# Substitutions in an antibody Fv against a Rho termination factor N-terminal domain-containing protein

The target is a Rho termination factor N-terminal domain-containing protein from Paenibacillus: MPKVLKDFRDRHTRKIYRIDSDYDVTNEDYLKHLQNLGYVEVDLEDMTKEELLDYAKAKEIGGVNATMKKADILETIKAVP

The starting Fv, numbered sequentially along its heavy chain (HC) and light chain (LC): VH: QVQLQQSGAELVKPGASVKLSCKASGYTFTDYDMYWVKQRPGQGLEWIGEIYPKDGETNFNEKFKSKATLTVDKSSSTAYMQLSSLTSEDSAVYYCTRLYVPNYWGQGTLVTVSA VL: DIQMTQSPASLSVSVGETVTITCRASENIYKSLAWYQQKQGKSPQLLVYAAFKLADGVPSRFSGSGSGTQYSLKINSLQSEDFGSYYCQHLDLDSSTFGGGTKLEIK

Structure prediction before any mutation:
């Protein structure tokens, strides 16, 4: 489940979400809108290389570094259960 | 096919009010915020406010809170903006727009305030 | 209140040149930044959203970048159709702020 990056009230469900909580996706267009506005973590595929490295560090995922191609970093992250 | 069709140009006197319309088609009107944007001749873009058609909730740029009133008619899929107490500073093109991705913009409505 | 400071206000450049336009936000905006092109007499058109994503149909000579408070639009190898005005925008759930704009003129 994608992580909440800023506090907000979901416009469709009216549920209040706090930073660092998990977002319960119920509408894909609204999810994309929230991601584009920086309220919800973007999909891994949409992250920049730098964002993927930061993500891996935060999740304590090893085996990635700045010399790798973005695609290989992404594949390594996705391989973690 | 999404379309935002705005009402025609307005020539109005200082102190009057005007109500602009924006008819939406090609999508579920009540599921997306509608935004209003002002552009004075030769000037930049200013956000006026937004309305969520499903429940009528609004948010405003503080500059426009006492100037603009936003409403919708869900049955006709039409958004409205009323501008009150018009002055020459209100002479501008006014856009309605849906600022999700993809973006959709109306063609703009020119309001001219002249004695 | 988030403020967007866009620079430069105007540029006079030739076809084939590369241009960078910048926006600075008053606080972290988490890449919630869009770039628009506006031709004289037309509605604005989205070029870039989420700081770096190209809108459908936008030529690859346009690119967006940045994070935190500093963002840029780059236009490589300008074409004649690229002249016009450019705006950055921060869009939030309850507010929006446009930059002051950049007028891009032919030299």

All structures and binding outcomes here are computed, and none has been measured.

## Step 1: HC Tyr52 to Arg

With HC Tyr52 to Arg, predicted affinity is far lower. The CDR-H2 tyrosine lies against target Arg11 and hydrogen-bonds to target His12, while the variant cannot be placed reliably. A positive charge beside Arg11 is probably repelled. The starting Fv remains the working design.

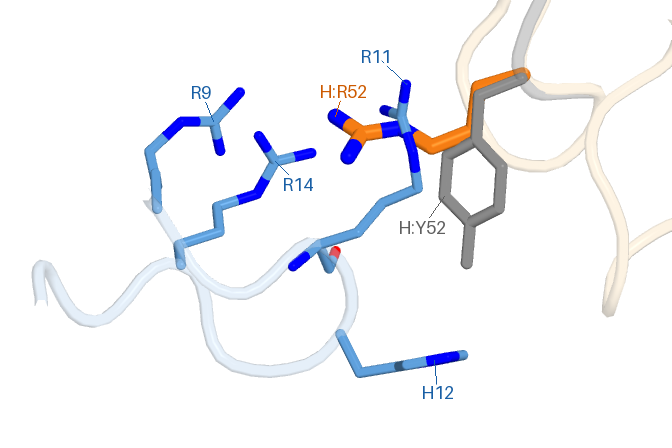
HC Tyr52 to Arg, superimposed on the earlier pose near target Arg9, Arg11, His12 and Arg14, with the old side chain gray, the new one orange and target residues blue. Only one of the repeated predictions is pictured each time, with dashes for its possible hydrogen bonds; the discussion ignores those that don't recur across predictions.

## Step 2: HC Asp33 to Glu

HC Asp33 to Glu is predicted to stabilize the complex and enters the working design. Both acids, in CDR-H1, rest against target Arg11 and form a salt bridge with it. The longer glutamate may reach it more comfortably, but the contacts do not explain the gain, and some elsewhere are lost.

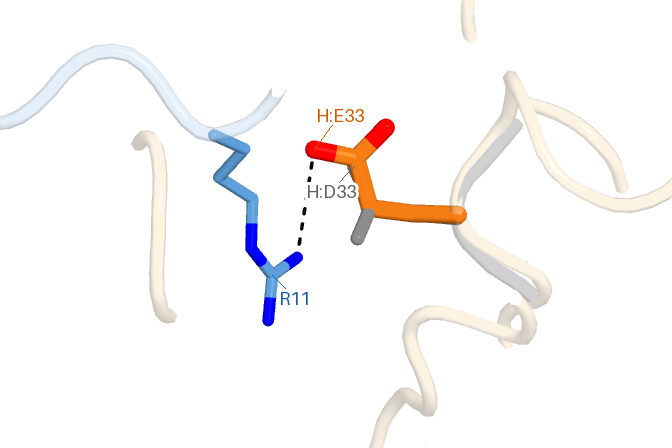
HC Asp33 to Glu beside target Arg11.

## Step 3: HC Tyr32 to Arg

The HC Tyr32 to Arg variant is predicted to bind much more weakly and is dropped. The tyrosine touches and hydrogen-bonds to target Asp29. Arginine could in principle pair with that acid, but no dependable pose emerges, leaving the cause unclear.

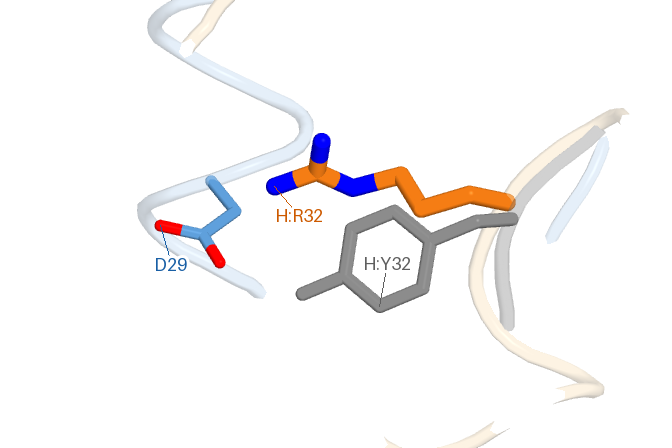
HC Tyr32 to Arg, superimposed on the earlier pose near target Asp29.

## Step 4: HC Glu50 to Asp; LC Tyr30 to Gln, Lys31 to Trp and Leu91 to Phe

Together, these substitutions leave predicted affinity essentially unchanged, and none is kept. HC Asp50 preserves the salt bridge to target Arg11, though HC Glu33 loses its own. LC Gln30 only grazes target Lys6, which the tyrosine lay against. LC Trp31 trades a salt bridge to target Glu51 for contact with target Lys59, and LC Phe91 reaches target His33 as well as Leu37. Gains and losses may cancel.

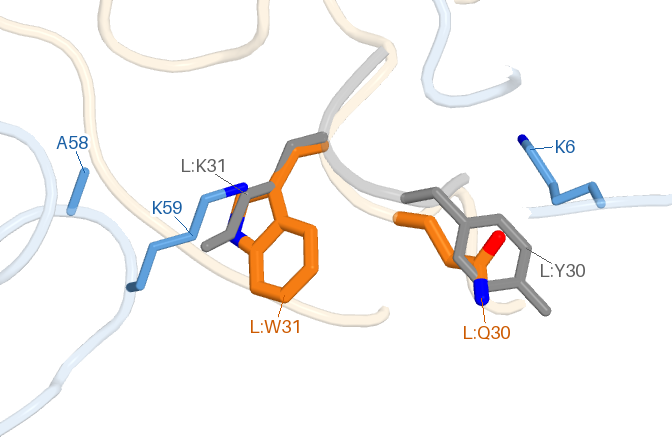
LC Lys31 to Trp and Tyr30 to Gln near target Lys6, Ala58 and Lys59, with the old binder superimposed on the new pose.

## Step 5: LC Leu91 to Asp

LC Leu91 to Asp is predicted to destabilize the complex severely and is discarded. This CDR-L3 leucine sits against target Leu37, whereas the variant has no trustworthy pose. A carboxylate likely sheds water at great cost against such a nonpolar partner.

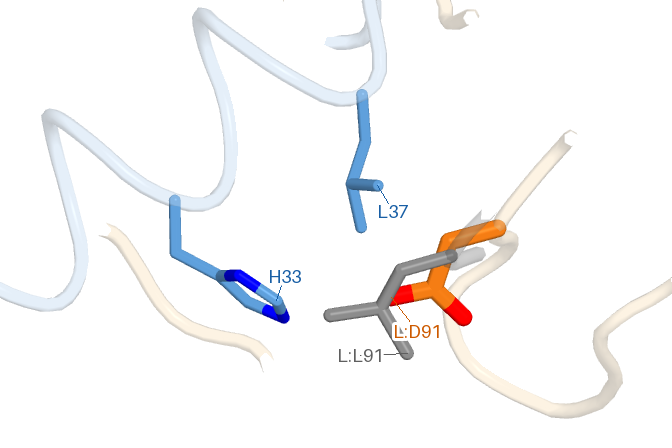
LC Leu91 to Asp near target His33 and Leu37.

## Step 6: LC Phe52 to Tyr

Predicted affinity holds level with LC Phe52 to Tyr, so the working design stands. Either CDR-L2 ring contacts target Thr48, and tyrosine adds a hydrogen bond to the backbone of target Asp46. That bond may simply replace one to water.

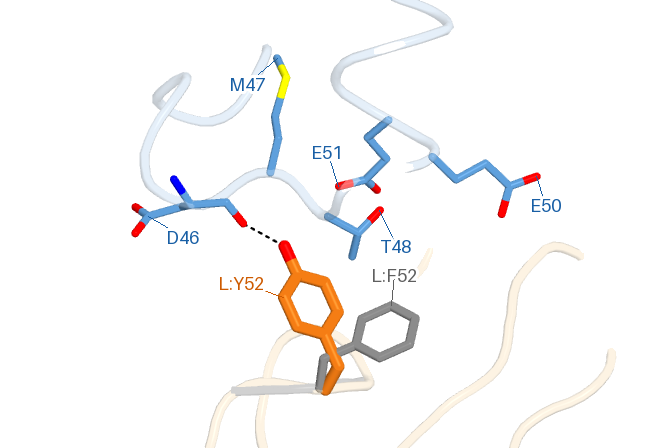
LC Phe52 to Tyr near target Asp46, Met47, Thr48 and Glu51.

## Step 7: HC Tyr100 to Trp

HC Tyr100 to Trp makes little difference to predicted affinity and is not adopted. Both CDR-H3 rings nestle against target Asp29, Tyr30 and His33. Tryptophan adds a hydrogen bond to His33, but HC Tyr32 loses its bond to Asp29, perhaps an even exchange.

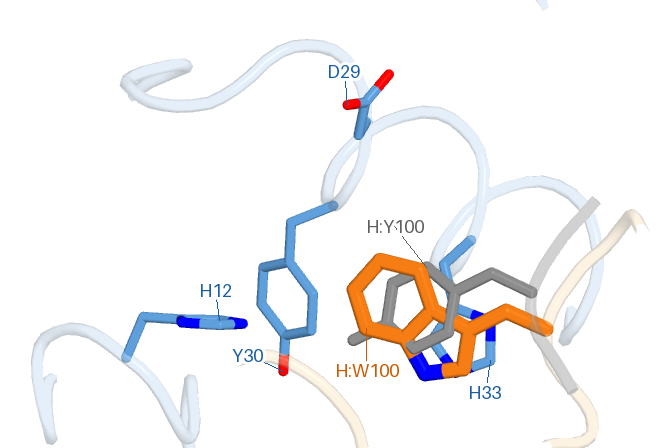
HC Tyr100 to Trp among target His12, Asp29, Tyr30 and His33.

## Step 8: LC Leu91 to Thr

With LC Leu91 to Thr, the Fv is predicted to bind far more weakly, so leucine stays. Threonine hardly reaches target Leu37, and the binder settles in a different position. As with aspartate, a shorter, more polar side chain seems unable to supply leucine's hydrophobic contact.

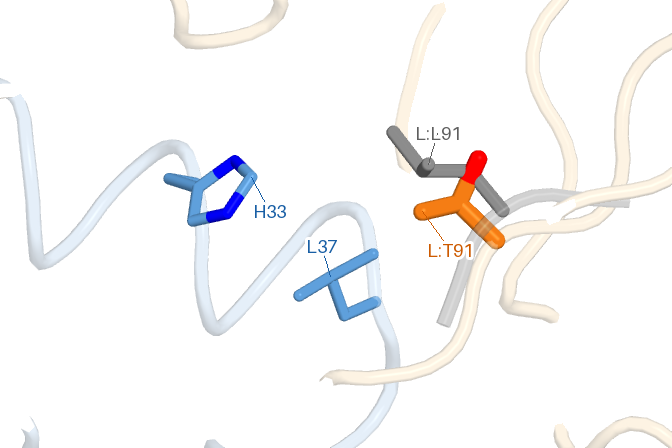
LC Leu91 to Thr near target His33 and Leu37.

## Step 9: LC Lys53 to Phe and Asp92 to Ser

Predicted affinity is higher with LC Lys53 to Phe and Asp92 to Ser, and both join the working design. In CDR-L2, a lysine that only brushed the target becomes a ring against target Met47 and Glu51. In CDR-L3, serine gives up aspartate's hydrogen bond and close contact with target Tyr39.

Nearby, LC Tyr49 gains a hydrogen bond to target Glu51, while LC Lys31 loses its salt bridge there and ends up near the like-charged target Lys59. The new nonpolar contact plausibly helps, but neither substitution is tested alone.

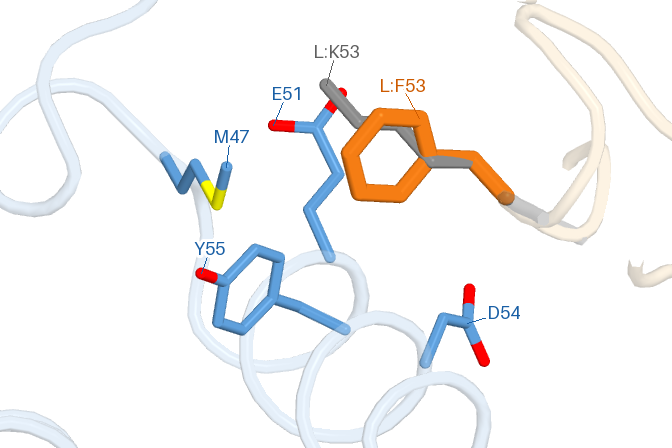
LC Lys53 to Phe near target Met47, Glu51, Asp54 and Tyr55, with the old binder superimposed on the new pose.

## Step 10: HC Tyr32 to Ser and Asp55 to Ile; LC Lys31 to Leu and Phe52 to Leu

This combination is predicted to bind more tightly and becomes the working design. HC Ser32 gives up the hydrogen bond to target Asp29, and HC Ile55 the salt bridge to target Arg14. LC Phe52, by now against target Tyr55 and Ala58, becomes a leucine that keeps the Ala58 contact.

LC Leu31 removes the positive charge near target Lys59, and HC Tyr52 regains the hydrogen bond to target His12 that it lost in step 2. Relief of repulsion may contribute, although the credit cannot be divided.

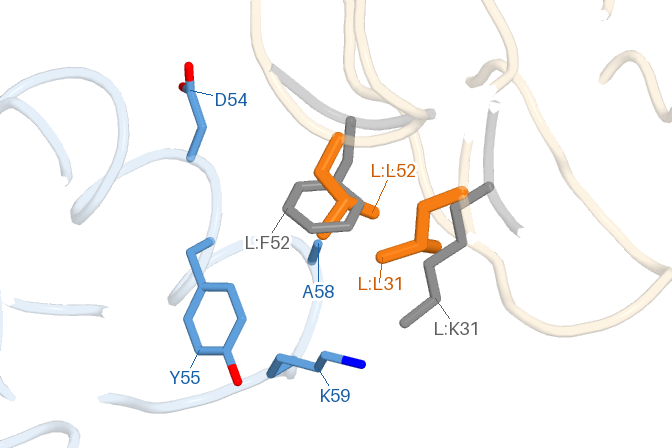
LC Phe52 to Leu and Lys31 to Leu near target Asp54, Tyr55, Ala58 and Lys59.

## Step 11: LC Leu93 to Tyr

LC Leu93 to Tyr sharply lowers predicted affinity and is rejected. The CDR-L3 leucine fits among target Phe8, Leu34, Leu37 and Tyr39, with a backbone hydrogen bond to Tyr39. Tyrosine keeps only the Tyr39 interactions, suggesting that its larger, hydroxyl-tipped ring cannot fit this hydrophobic cluster.

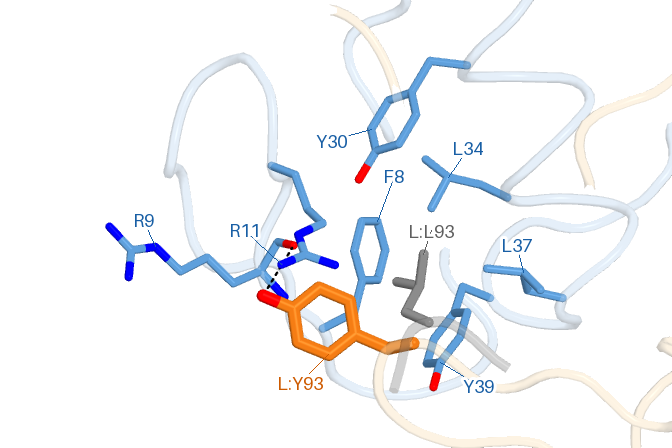
LC Leu93 to Tyr near target Phe8, Leu34, Leu37 and Tyr39.

## Step 12: LC Ser32 to Val, Tyr49 to Thr, Leu54 to Asp and Leu91 to Ile

These substitutions are predicted to destabilize the complex greatly, and none is carried forward. Beforehand, LC Ser32 hydrogen-bonds to the backbone of target Leu37, and LC Leu91 rests on its side chain. LC Tyr49 contacts target Asn36 and Glu51, and LC Leu54 lies against target Asp54.

The variant yields no credible pose. Valine lacks serine's hydroxyl, threonine lacks tyrosine's reach, aspartate brings acid beside acid, and isoleucine branches differently from leucine. Any of these could be responsible.

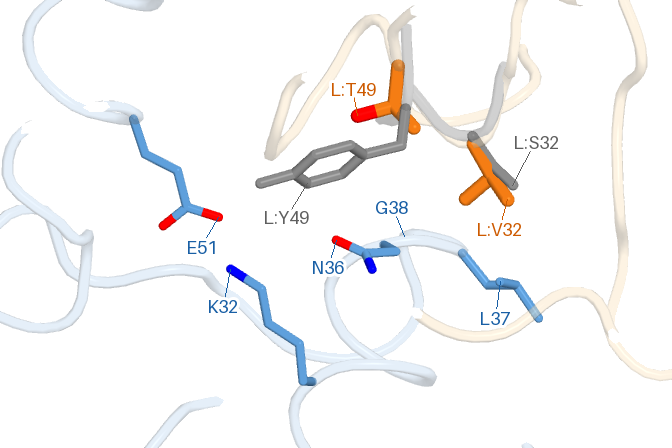
LC Ser32 to Val and Tyr49 to Thr, superimposed on the earlier pose near target Asn36, Leu37 and Glu51.

## Step 13: LC Ser92 to Gly

LC Ser92 to Gly leaves predicted affinity much as it is, and serine is retained. Both residues merely skim target Leu37 and Tyr39, so the hydroxyl appears to contribute little.

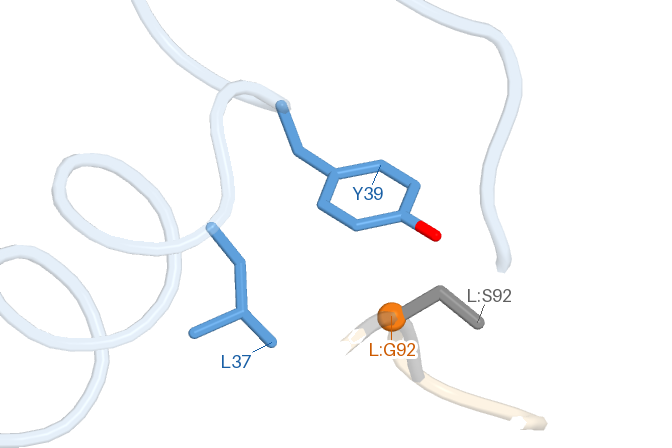
LC Ser92 to Gly beside target Leu37 and Tyr39.

## Step 14: LC Phe53 to Leu

Predicted affinity is much lower with LC Phe53 to Leu, so phenylalanine remains. Leucine still meets target Met47 and Glu51 but misses Tyr55, and LC Tyr49 loses its hydrogen bond to Glu51. New heavy-chain contacts, including an HC Arg98 salt bridge to target Asp29, do not compensate. The broad aromatic ring seems to matter beyond hydrophobicity alone.

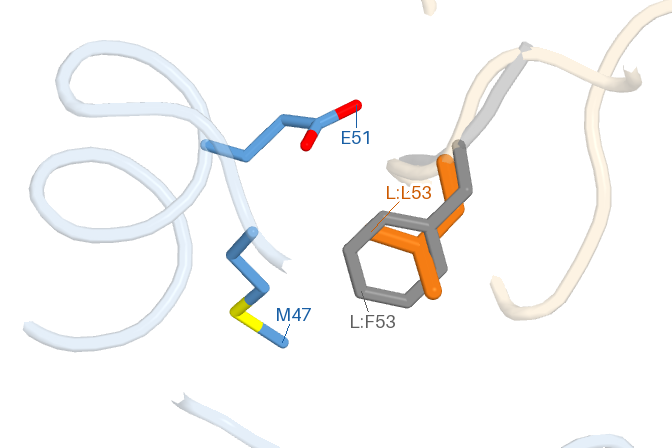
LC Phe53 to Leu near target Met47 and Glu51, with the old binder superimposed on the new pose.

## Step 15: LC Leu93 to Asp

The LC Leu93 to Asp variant is predicted to bind far more weakly and is set aside. Aspartate adds a hydrogen bond to target Tyr39 but abandons target Phe8, Leu34 and Leu37. Tyrosine loses those same partners, which points to hydrophobic fit as this position's main contribution.

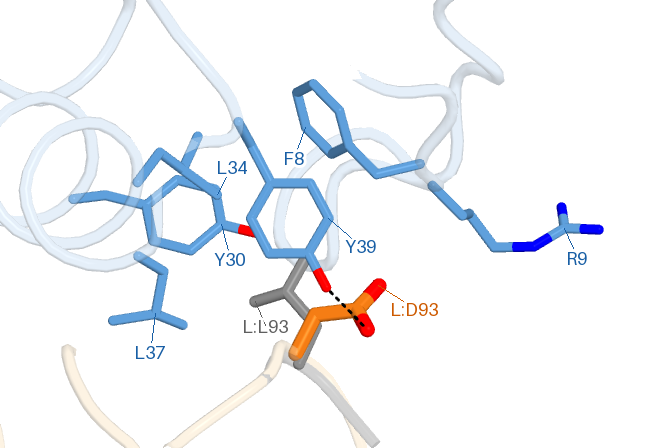
LC Leu93 to Asp near target Phe8, Leu34, Leu37 and Tyr39.

## Step 16: HC Asn59 to Pro and Leu99 to Ile; LC Leu31 to Ser and Tyr49 to His

This set is predicted to destabilize the complex markedly and is not kept. HC Pro59 presses on target Arg11 more closely than asparagine did, while HC Glu33 loses its contact and salt bridge there. HC position 99 and LC position 31 remain marginal, near target His33 and Asn36 respectively. LC His49 hydrogen-bonds to target Asn36 but loses tyrosine's hold on Glu51. The losses at Arg11 and Glu51 are plausible causes, though neither is isolated.

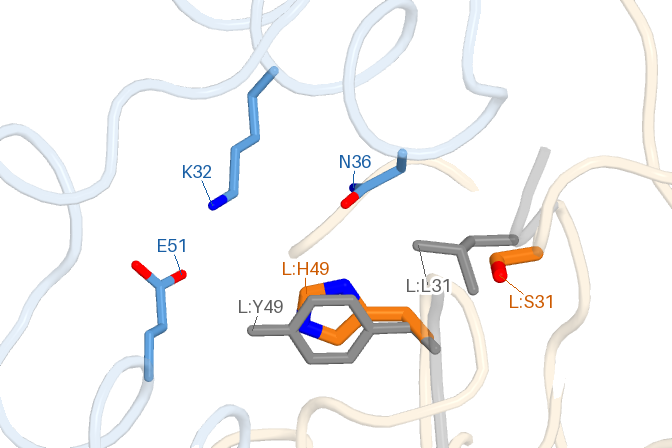
LC Tyr49 to His and Leu31 to Ser near target Lys32, Asn36 and Glu51.

## The final design

The best design is the one from step 10, predicted to bind far more tightly than the start and with a confidently modelled interface. It carries HC Tyr32 to Ser, Asp33 to Glu and Asp55 to Ile, with LC Lys31 to Leu, Phe52 to Leu, Lys53 to Phe and Asp92 to Ser.

Its sequence: VH: QVQLQQSGAELVKPGASVKLSCKASGYTFTDSEMYWVKQRPGQGLEWIGEIYPKIGETNFNEKFKSKATLTVDKSSSTAYMQLSSLTSEDSAVYYCTRLYVPNYWGQGTLVTVSA VL: DIQMTQSPASLSVSVGETVTITCRASENIYLSLAWYQQKQGKSPQLLVYAALFLADGVPSRFSGSGSGTQYSLKINSLQSEDFGSYYCQHLSLDSSTFGGGTKLEIK

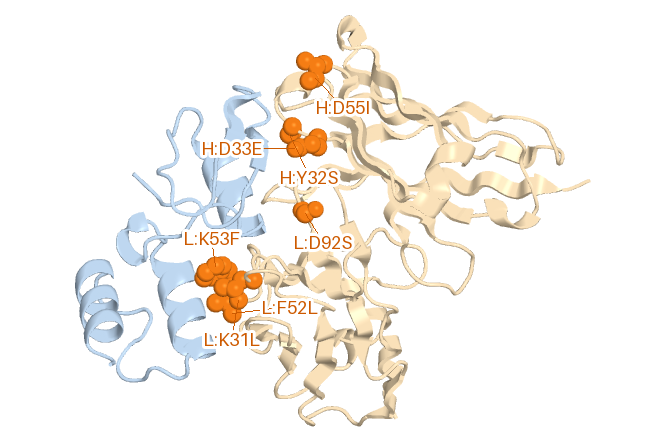
The whole final complex, with the target pale blue, the binder pale orange and side chains that differ from the start as orange spheres.

## What the target wants from a binder

Around target Arg11 and Arg14, the predictions favor acids, namely HC Glu33, Glu50 and Glu57, with HC Tyr52 against target Arg11 and His12. Near target Tyr30 and His33, either tyrosine or tryptophan serves at HC 100.

For the hydrophobic patch of target Phe8, Leu34, Leu37 and Tyr39, they favor leucines at LC 91 and 93. LC Ser32 bonds to the target backbone alongside, and LC 92 can be small. Against target Met47, Glu51 and Tyr55 they favor an aromatic ring at LC 53, with LC Tyr49 bonding to Glu51.

They argue against arginine at HC 32 or 52, short polar residues at LC 91, aspartate or tyrosine at LC 93, and leucine at LC 53. An added hydrogen bond by itself brings no predicted gain here, and is a poor trade for hydrophobic fit.